Design review of a nanobody against BAF nuclear assembly factor 1

The target is BAF nuclear assembly factor 1 from Osteoglossocephalai: MSSTSQKHKDFVAEPMGEKKVTALAGIGDALGKRLEDKGFDKAYVVLGQFLVLKKDEELFRDWLKDTCSANSKQQGDCYGCLREWCDSFL

The starting nanobody, numbered sequentially along the chain like the target, is: QVQLVESGGGLVQAGGSLRLSCAASGLTLSTNHNGWFRQAPGKEREFVAAILRTGTTNYADSVKGRFTISRDNSKNTQYLQMNSLKPEDTAVYYCAALEKGPVLRREYYDYWGQGTQVTVSS

The predicted pose of the binder on its target:
């Protein structure tokens, strides 16, 4: 949503495979640790939640805030990253 | 019938610039990922740059900061602006298109142009 970061560009260019949750744009070490503590240790697990929420932006942003205390920018970056990955691969 | 046609290659001195064009027919570039690959003699075709249908761009490390990919949807044409050219950029350059999937991986691209030669002399 903001200027596309290199992290975002790297993530959407290839299959996510077994990448850690910190490969997602907007998810640094702090948020990644919080997500891992709740069982979301791989990017594909967060993708799973995103898909369960039917890619709804508001619901996904709220879930991320509630789950790992992401701020508005982090929420938007992660949503945008997953949305574009899905548009590119699915 | 899908066709991708490259143009703009040629001979240029090191430090110079070239702009490659790839005109498409039979498909719409804006609904595909669009890429450029290159092949030097005796080497495998390698990734250079891509522009995803969303507009996001990716570049090989060896060309970052020097090359710029772009797309003109009204002309159904993509471009590769190559600046600060080096002898190691000498290769045949191919444009390619991919509906979905990994943009860095040549084996996933559905359509390919015939290539245009770029030669960079010292």
């Amino acid at each position: 949503m903001s200027s596309t970061s290199q992290k975002h560009k790297d993530f959407v260019a290839e299959p996510m495979g077994e990448k850690k949750v910190t490969a997602l744009a907007g998810i640094g070490d702090a948020l990644g640790k919080r997500l891992e503590d709740k069982g979301f240790d791989k990017a594909y697990v967060v993708l799973g939640q995103f898909l369960v929420l039917k890619k709804d932006e508001e619901l996904f942003r709220d879930w991320l805030k509630d789950t790992c205390s992401a701020n508005s920018k982090q929420q938007g970056d992660c949503y945008g990253c997953l949305r574009e990955w899905c548009d590119s691969f699915l | 019938q899908v066709q991708l046609v490259e143009s703009g290659g040629g001979l240029v001195q090191a430090g110079g610039s070239l702009r490659l064009s790839c005109a498409a027919s039979g498909l719409t570039l804006s609904t595909n990922h669009n890429g450029w690959f290159r092949q030097a003699p005796g080497k495998e075709r390698e990734f250079v740059a891509a522009i995803l249908r969303t507009g996001t761009t990716n570049y090989a490390d060896s060309v970052k900061g020097r090359f710029t990919i772009s797309r003109d949807n009204s002309k159904n044409t993509q471009y590769l602006q190559m600046n600060s050219l080096k002898p190691e950029d000498t290769a045949v350059y191919y444009c390619a298109a991919l509906e979905k999937g990994p943009v860095l991986r040549r084996e996933y691209y559905d359509y390919w142009g015939q290539g245009t030669q770029v030669t960079v002399s010292s």

All structures and binding effects here are computed predictions, not measurements.

Round 1 makes the edit P102V in the binder's CDR3, which is predicted to destabilize the complex greatly relative to the starting design, the initial reference. P102 rests against the target's P15 and F89, whereas the valine variant has no reliable binding pose. A side chain that branches so near the backbone may fit poorly at this point in the loop.

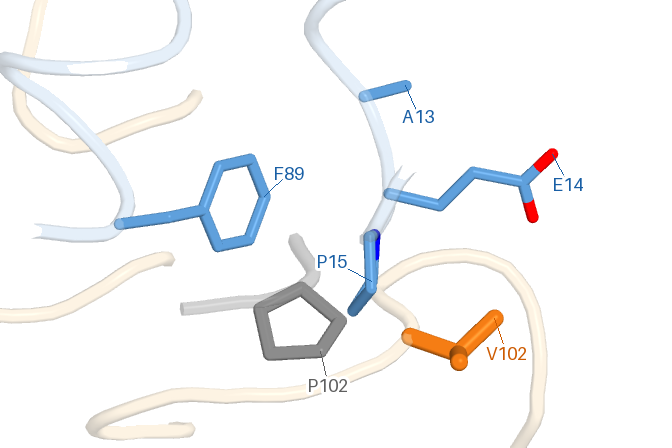
P102V near target A13, E14, P15 and F89, with the old side chain gray, the new one orange and target residues blue. The close-ups each come from a single predicted structure, whose polar contacts are dashed; the text counts only contacts that most of the models share.

Round 2 tries G101A in CDR3, and a large destabilization is predicted. The backbone of G101 hydrogen-bonds to the backbone of target S88, and with alanine the binder cannot be placed with confidence. Such a close approach may leave no room for a methyl group, or may need backbone angles that favor glycine.

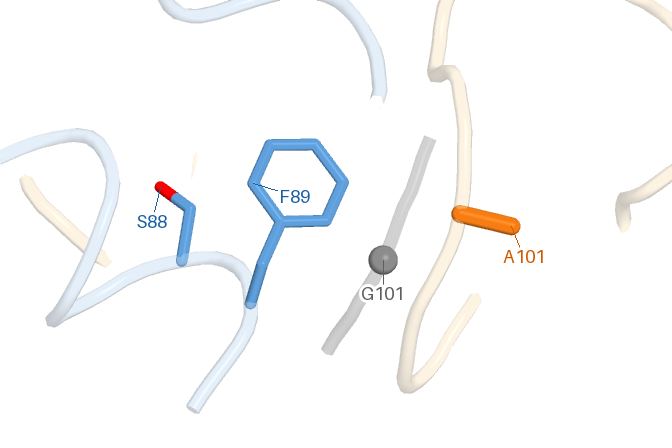
G101A beside target S88 and F89.

In round 3, the CDR2 edit N58E is predicted to destabilize the complex severely. N58 hydrogen-bonds to the backbone of the target's helical K9, while the variant's position is uncertain. Glutamate is longer, cannot donate a hydrogen bond and brings negative charge toward target D10, any of which could explain the loss.

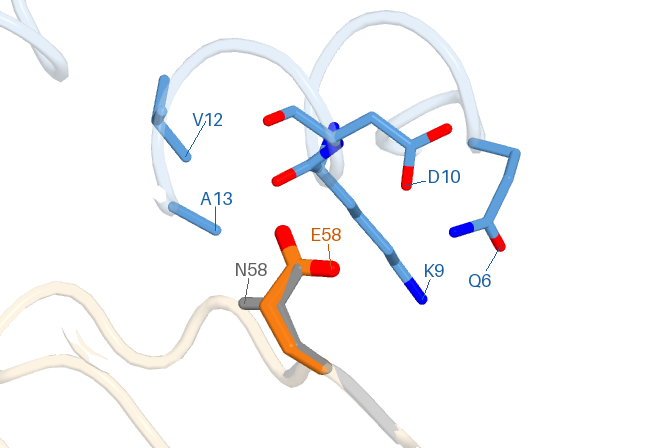
N58E overlaid on the reference pose, near target Q6, K9, D10, V12 and A13.

L52N, the CDR2 edit in round 4, is also predicted to be strongly destabilizing. The leucine makes a nonpolar contact with target V12, and no dependable pose emerges with asparagine. A polar amide is probably a poor partner for valine, which offers no side-chain hydrogen bond to replace those with water.

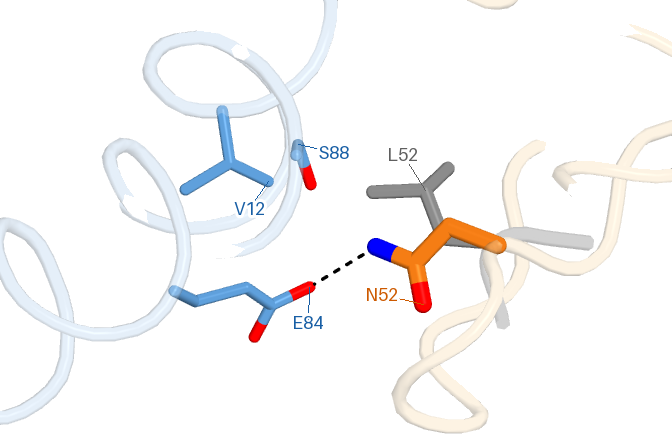
L52N among target V12, E84 and S88.

Round 5 combines H33N in CDR1 with T54V in CDR2, a pair predicted to destabilize the complex heavily. H33 lies against target S88 and hydrogen-bonds to its backbone, while T54 touches and hydrogen-bonds to target E84. The variant has no well-defined placement. Asparagine may not reach as far as histidine, and valine lacks threonine's hydroxyl, but neither edit can be blamed individually.

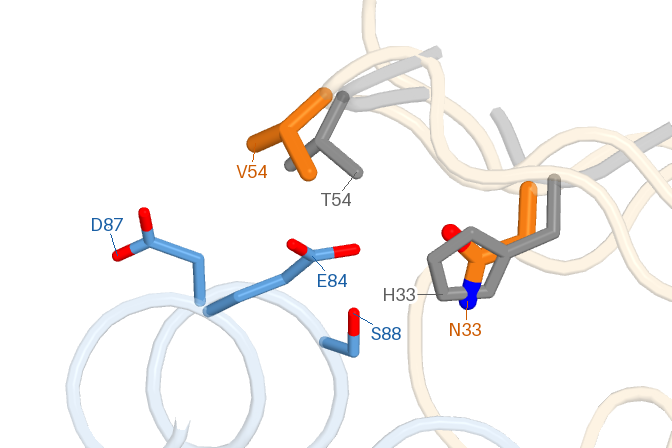
H33N and T54V with target E84, D87 and S88.

Round 6 pairs T56V with N58E, both in CDR2, and the prediction is a much less stable complex. T56 leans on target K9 and hydrogen-bonds to target E84, a bond valine cannot make. The binding pose becomes unreliable, but N58E does that alone, so the round says little about valine at 56.

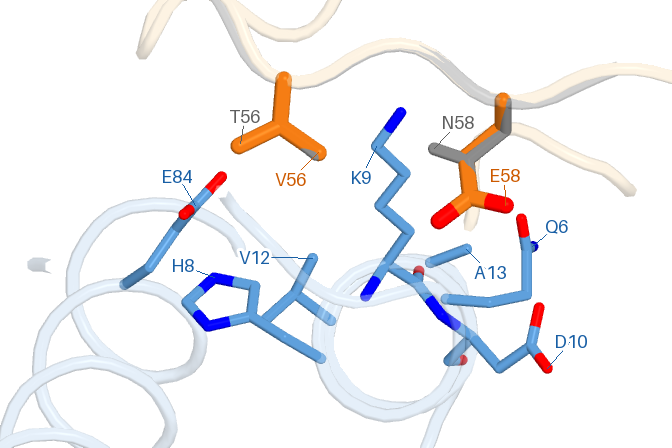
T56V and N58E overlaid on the reference pose, near target K9, D10, A13 and E84.

For round 7, T56R alone is predicted to destabilize the complex sharply. Arginine could in principle pair with target E84, yet the model finds no trustworthy pose. Threonine bridges two target helices, at K9 and E84, and a long, positive side chain may be crowded there or repelled by the lysine.

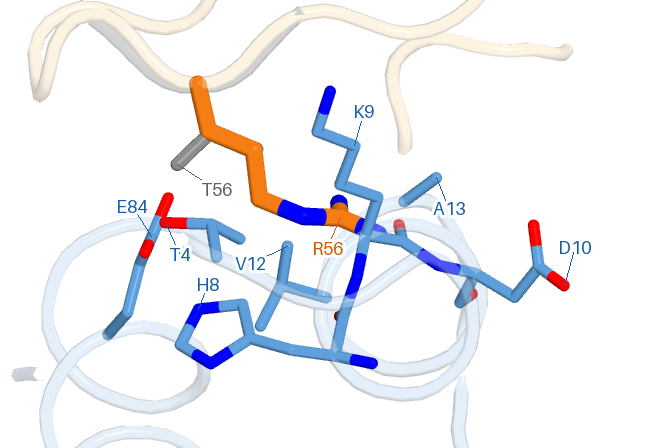
T56R overlaid on the reference pose, near target H8, K9, V12 and E84.

Round 8 returns to CDR3 with L104G, for a large predicted loss of stability. L104 covers target A13, and the glycine variant does not settle convincingly on the target. Removing the side chain gives up nonpolar contact and may also loosen the loop.

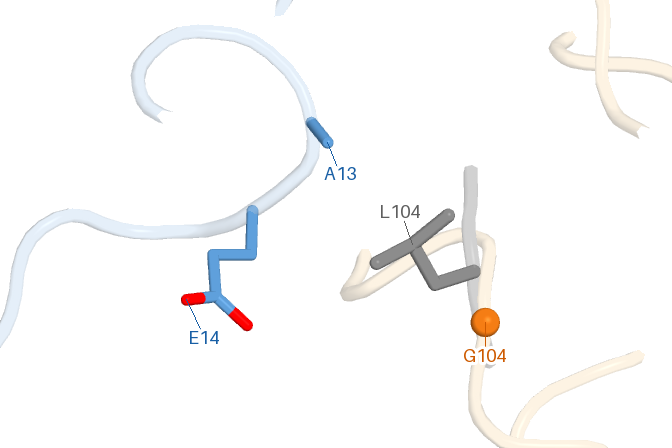
L104G next to target A13 and E14.

The neighboring edit V103L, in round 9, is predicted to destabilize the complex substantially. V103 both touches target A13 and shares a backbone-to-backbone hydrogen bond with it, whereas leucine leaves the pose in doubt. Both residues are hydrophobic, so shape probably matters: compact, β-branched valine may hold the backbone in position for that bond.

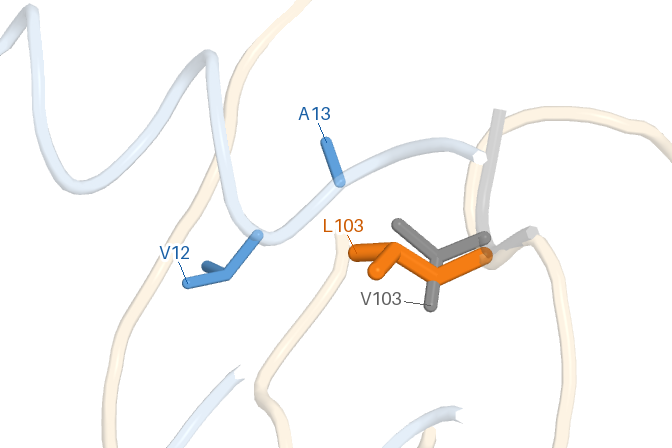
V103L against target V12 and A13.

With L104D in round 10, a major destabilization is predicted. No credible pose remains to replace the leucine's contact with target A13. Aspartate also puts negative charge near target E14, but since glycine is unfavorable too, loss of the nonpolar side chain is the simpler inference.

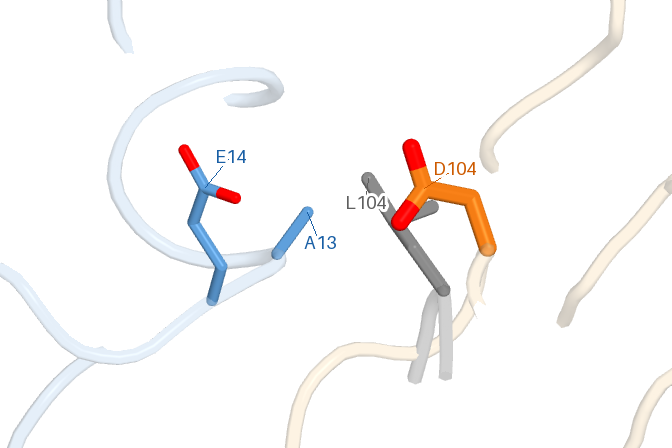
L104D next to target A13 and E14.

Round 11 combines T54K in CDR2 with P102G in CDR3, and the pair is predicted to stabilize the complex. Both edits carry forward into a new reference. Position 54 trades its hydrogen bond with target E84 for contact and a salt bridge with target D87. Position 102 gives up proline's contact with target P15 and F89, and the glycine only grazes A13, E14 and F89. The charge pair could help, as could a loop freed to adjust in a way that neither proline nor valine allows, but this round cannot separate the two.

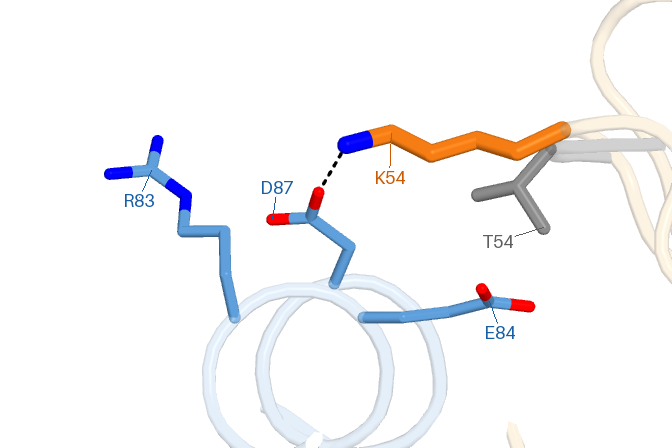
T54K with target R83, E84 and D87.

Round 12 makes the CDR2 edit R53S, which is predicted to destabilize the complex greatly. R53 hydrogen-bonds to the backbone of target D87, and the serine variant has no secure placement. Serine is probably too short for that bond, and it removes a positive charge beside an acidic stretch of helix.

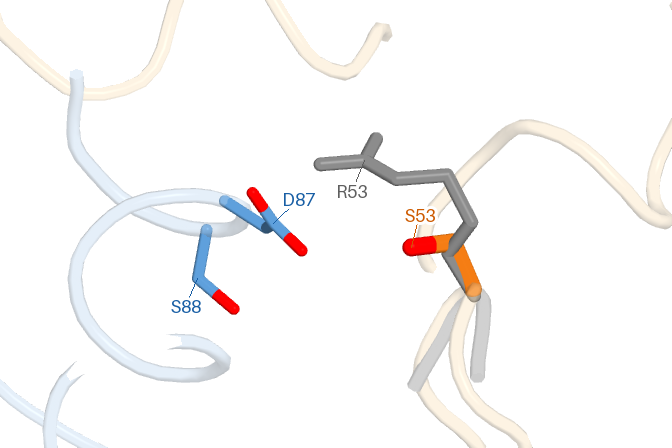
R53S overlaid on the reference pose, near target D87 and S88.

In round 13, K54S in CDR2 and Y108F in CDR3 together give a steep predicted drop in stability. K54 forms the salt bridge with target D87, which serine cannot keep, while Y108 only brushes target P15. The variant's pose is unresolved. Losing the stronger contact is a tempting explanation, but the tyrosine hydroxyl disappears too, so the cause stays open.

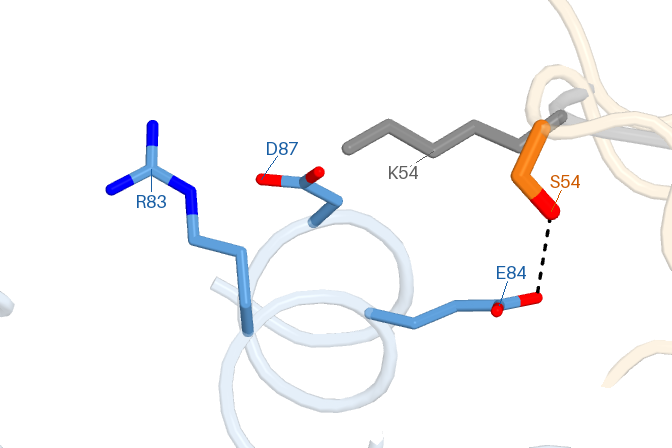
K54S with target R83, E84 and D87.

Round 14 tries V103P, and the complex is predicted to be far less stable. Valine's backbone hydrogen bond and contact with target A13 give way to an uncertain pose. Proline has no backbone NH and restricts the chain's angles, so it likely disturbs that pairing.

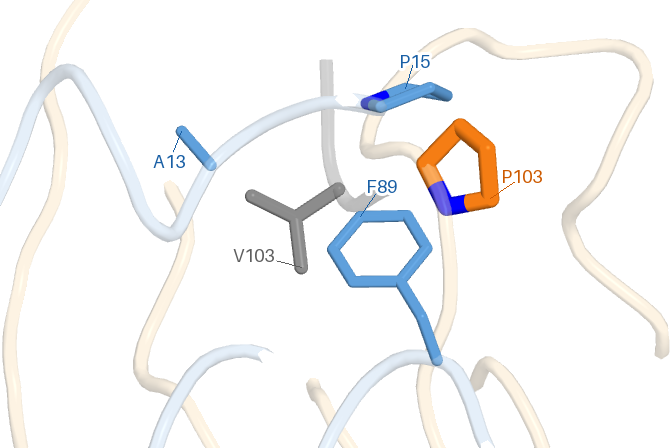
V103P overlaid on the reference pose, near target A13, P15 and F89.

V103M, in round 15, is predicted to destabilize the complex severely as well. Methionine keeps the backbone NH and the hydrophobic character, yet yields no reliable pose against target A13. Taken with leucine and proline, this suggests that the site needs valine's particular size and backbone preference.

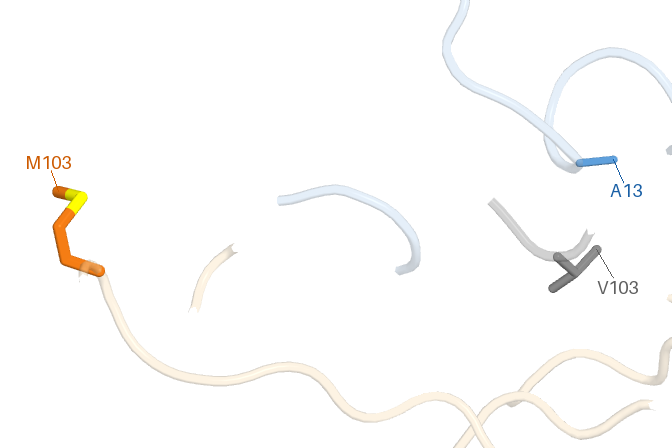
V103M overlaid on the reference pose, beside target A13.

Round 16 makes R106T in CDR3, which is predicted to leave stability essentially unchanged. Neither arginine nor threonine has a persistent contact with the target, which fits the neutral result. The reference keeps R106.

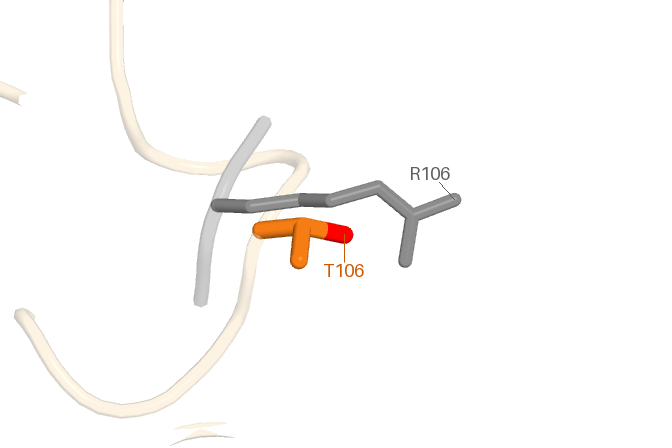
R106T, with no target residue close enough to draw.

In round 17, the CDR3 edit Y108W is predicted to stabilize the complex, and it joins the reference. Where tyrosine only skims target P15, tryptophan lies against both E14 and P15. The larger ring probably reaches this target loop more fully, offering a flat face to the proline and the nonpolar part of the glutamate.

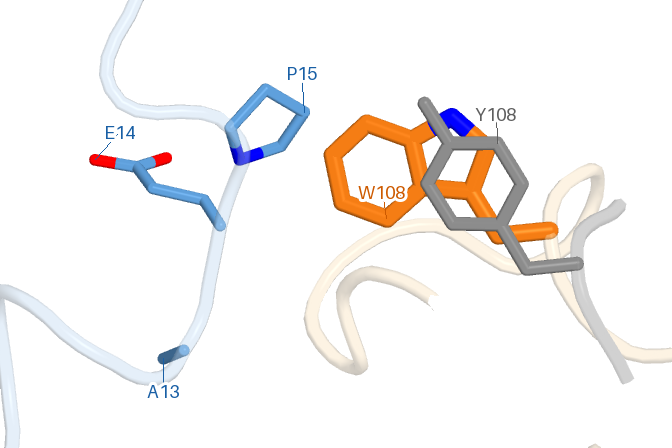
Y108W beside target A13, E14 and P15.

Round 18 makes K54T, restoring the starting residue, and is predicted to stabilize the complex. This variant becomes the reference. K54, which by now touches target E84 and D87, gives up its salt bridge with D87, and threonine regains the hydrogen bond to E84 while staying in contact with it. Elsewhere, the binder's K100 gains contact with target F89. A short hydroxyl-bearing side chain may seat the loop better than a flexible lysine. The result also hints that P102G drove the gain in round 11, although that edit is never tested alone.

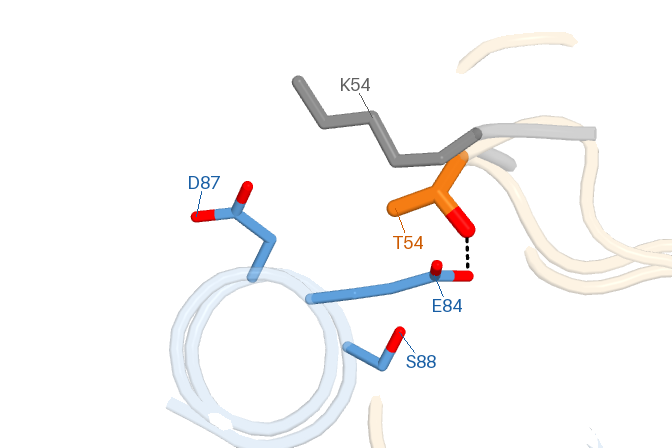
K54T with target E84, D87 and S88.

The best design overall comes from round 18 and differs from the start only by P102G and Y108W. It has a confidently modelled interface and is predicted to form a much more stable complex than the starting nanobody.

Its sequence is: QVQLVESGGGLVQAGGSLRLSCAASGLTLSTNHNGWFRQAPGKEREFVAAILRTGTTNYADSVKGRFTISRDNSKNTQYLQMNSLKPEDTAVYYCAALEKGGVLRREWYDYWGQGTQVTVSS

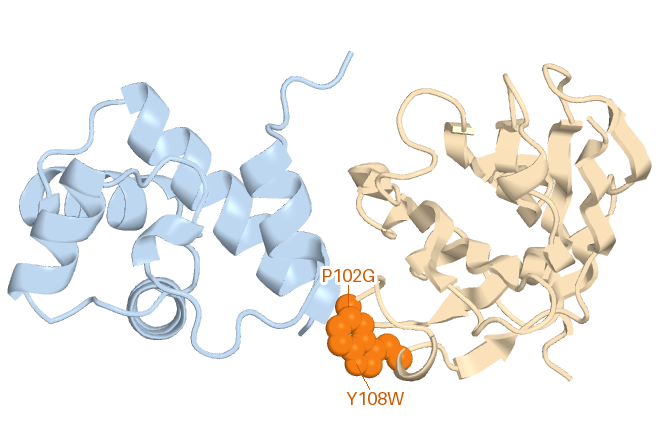
The whole final complex, with the target pale blue, the binder pale orange and the side chains that differ from the start as orange spheres.

The predictions favor a binder that spans two parts of this target, the stretch from K9 to P15 and the C-terminal stretch from E84 to L90, largely through hydrogen bonds to the target's backbone. On the first, they favor the binder's neutral amide N58 at K9, nonpolar L52 on V12, compact V103 and nonpolar L104 on A13, and the broad ring of W108 over E14 and P15.

On the second, they favor the binder's small hydroxyl-bearing T54 and T56 at E84, the long R53 at the backbone of D87, and glycine at 101 against S88. Binder H33 at S88 and K100 at F89 and L90 complete the modelled interface, though neither is varied alone. Glycine at binder position 102 belongs to the favored combination despite making little contact, and position 106 tolerates threonine.

The predictions argue against acidic residues at binder positions 58 and 104, asparagine at 52, arginine at 56, valine at 102, even a methyl group at 101, and trimming back R53 or L104. Leucine, methionine and proline are all disfavored at 103, and a lysine salt bridge from position 54 to target D87 is expected to be worth less than threonine's fit against E84.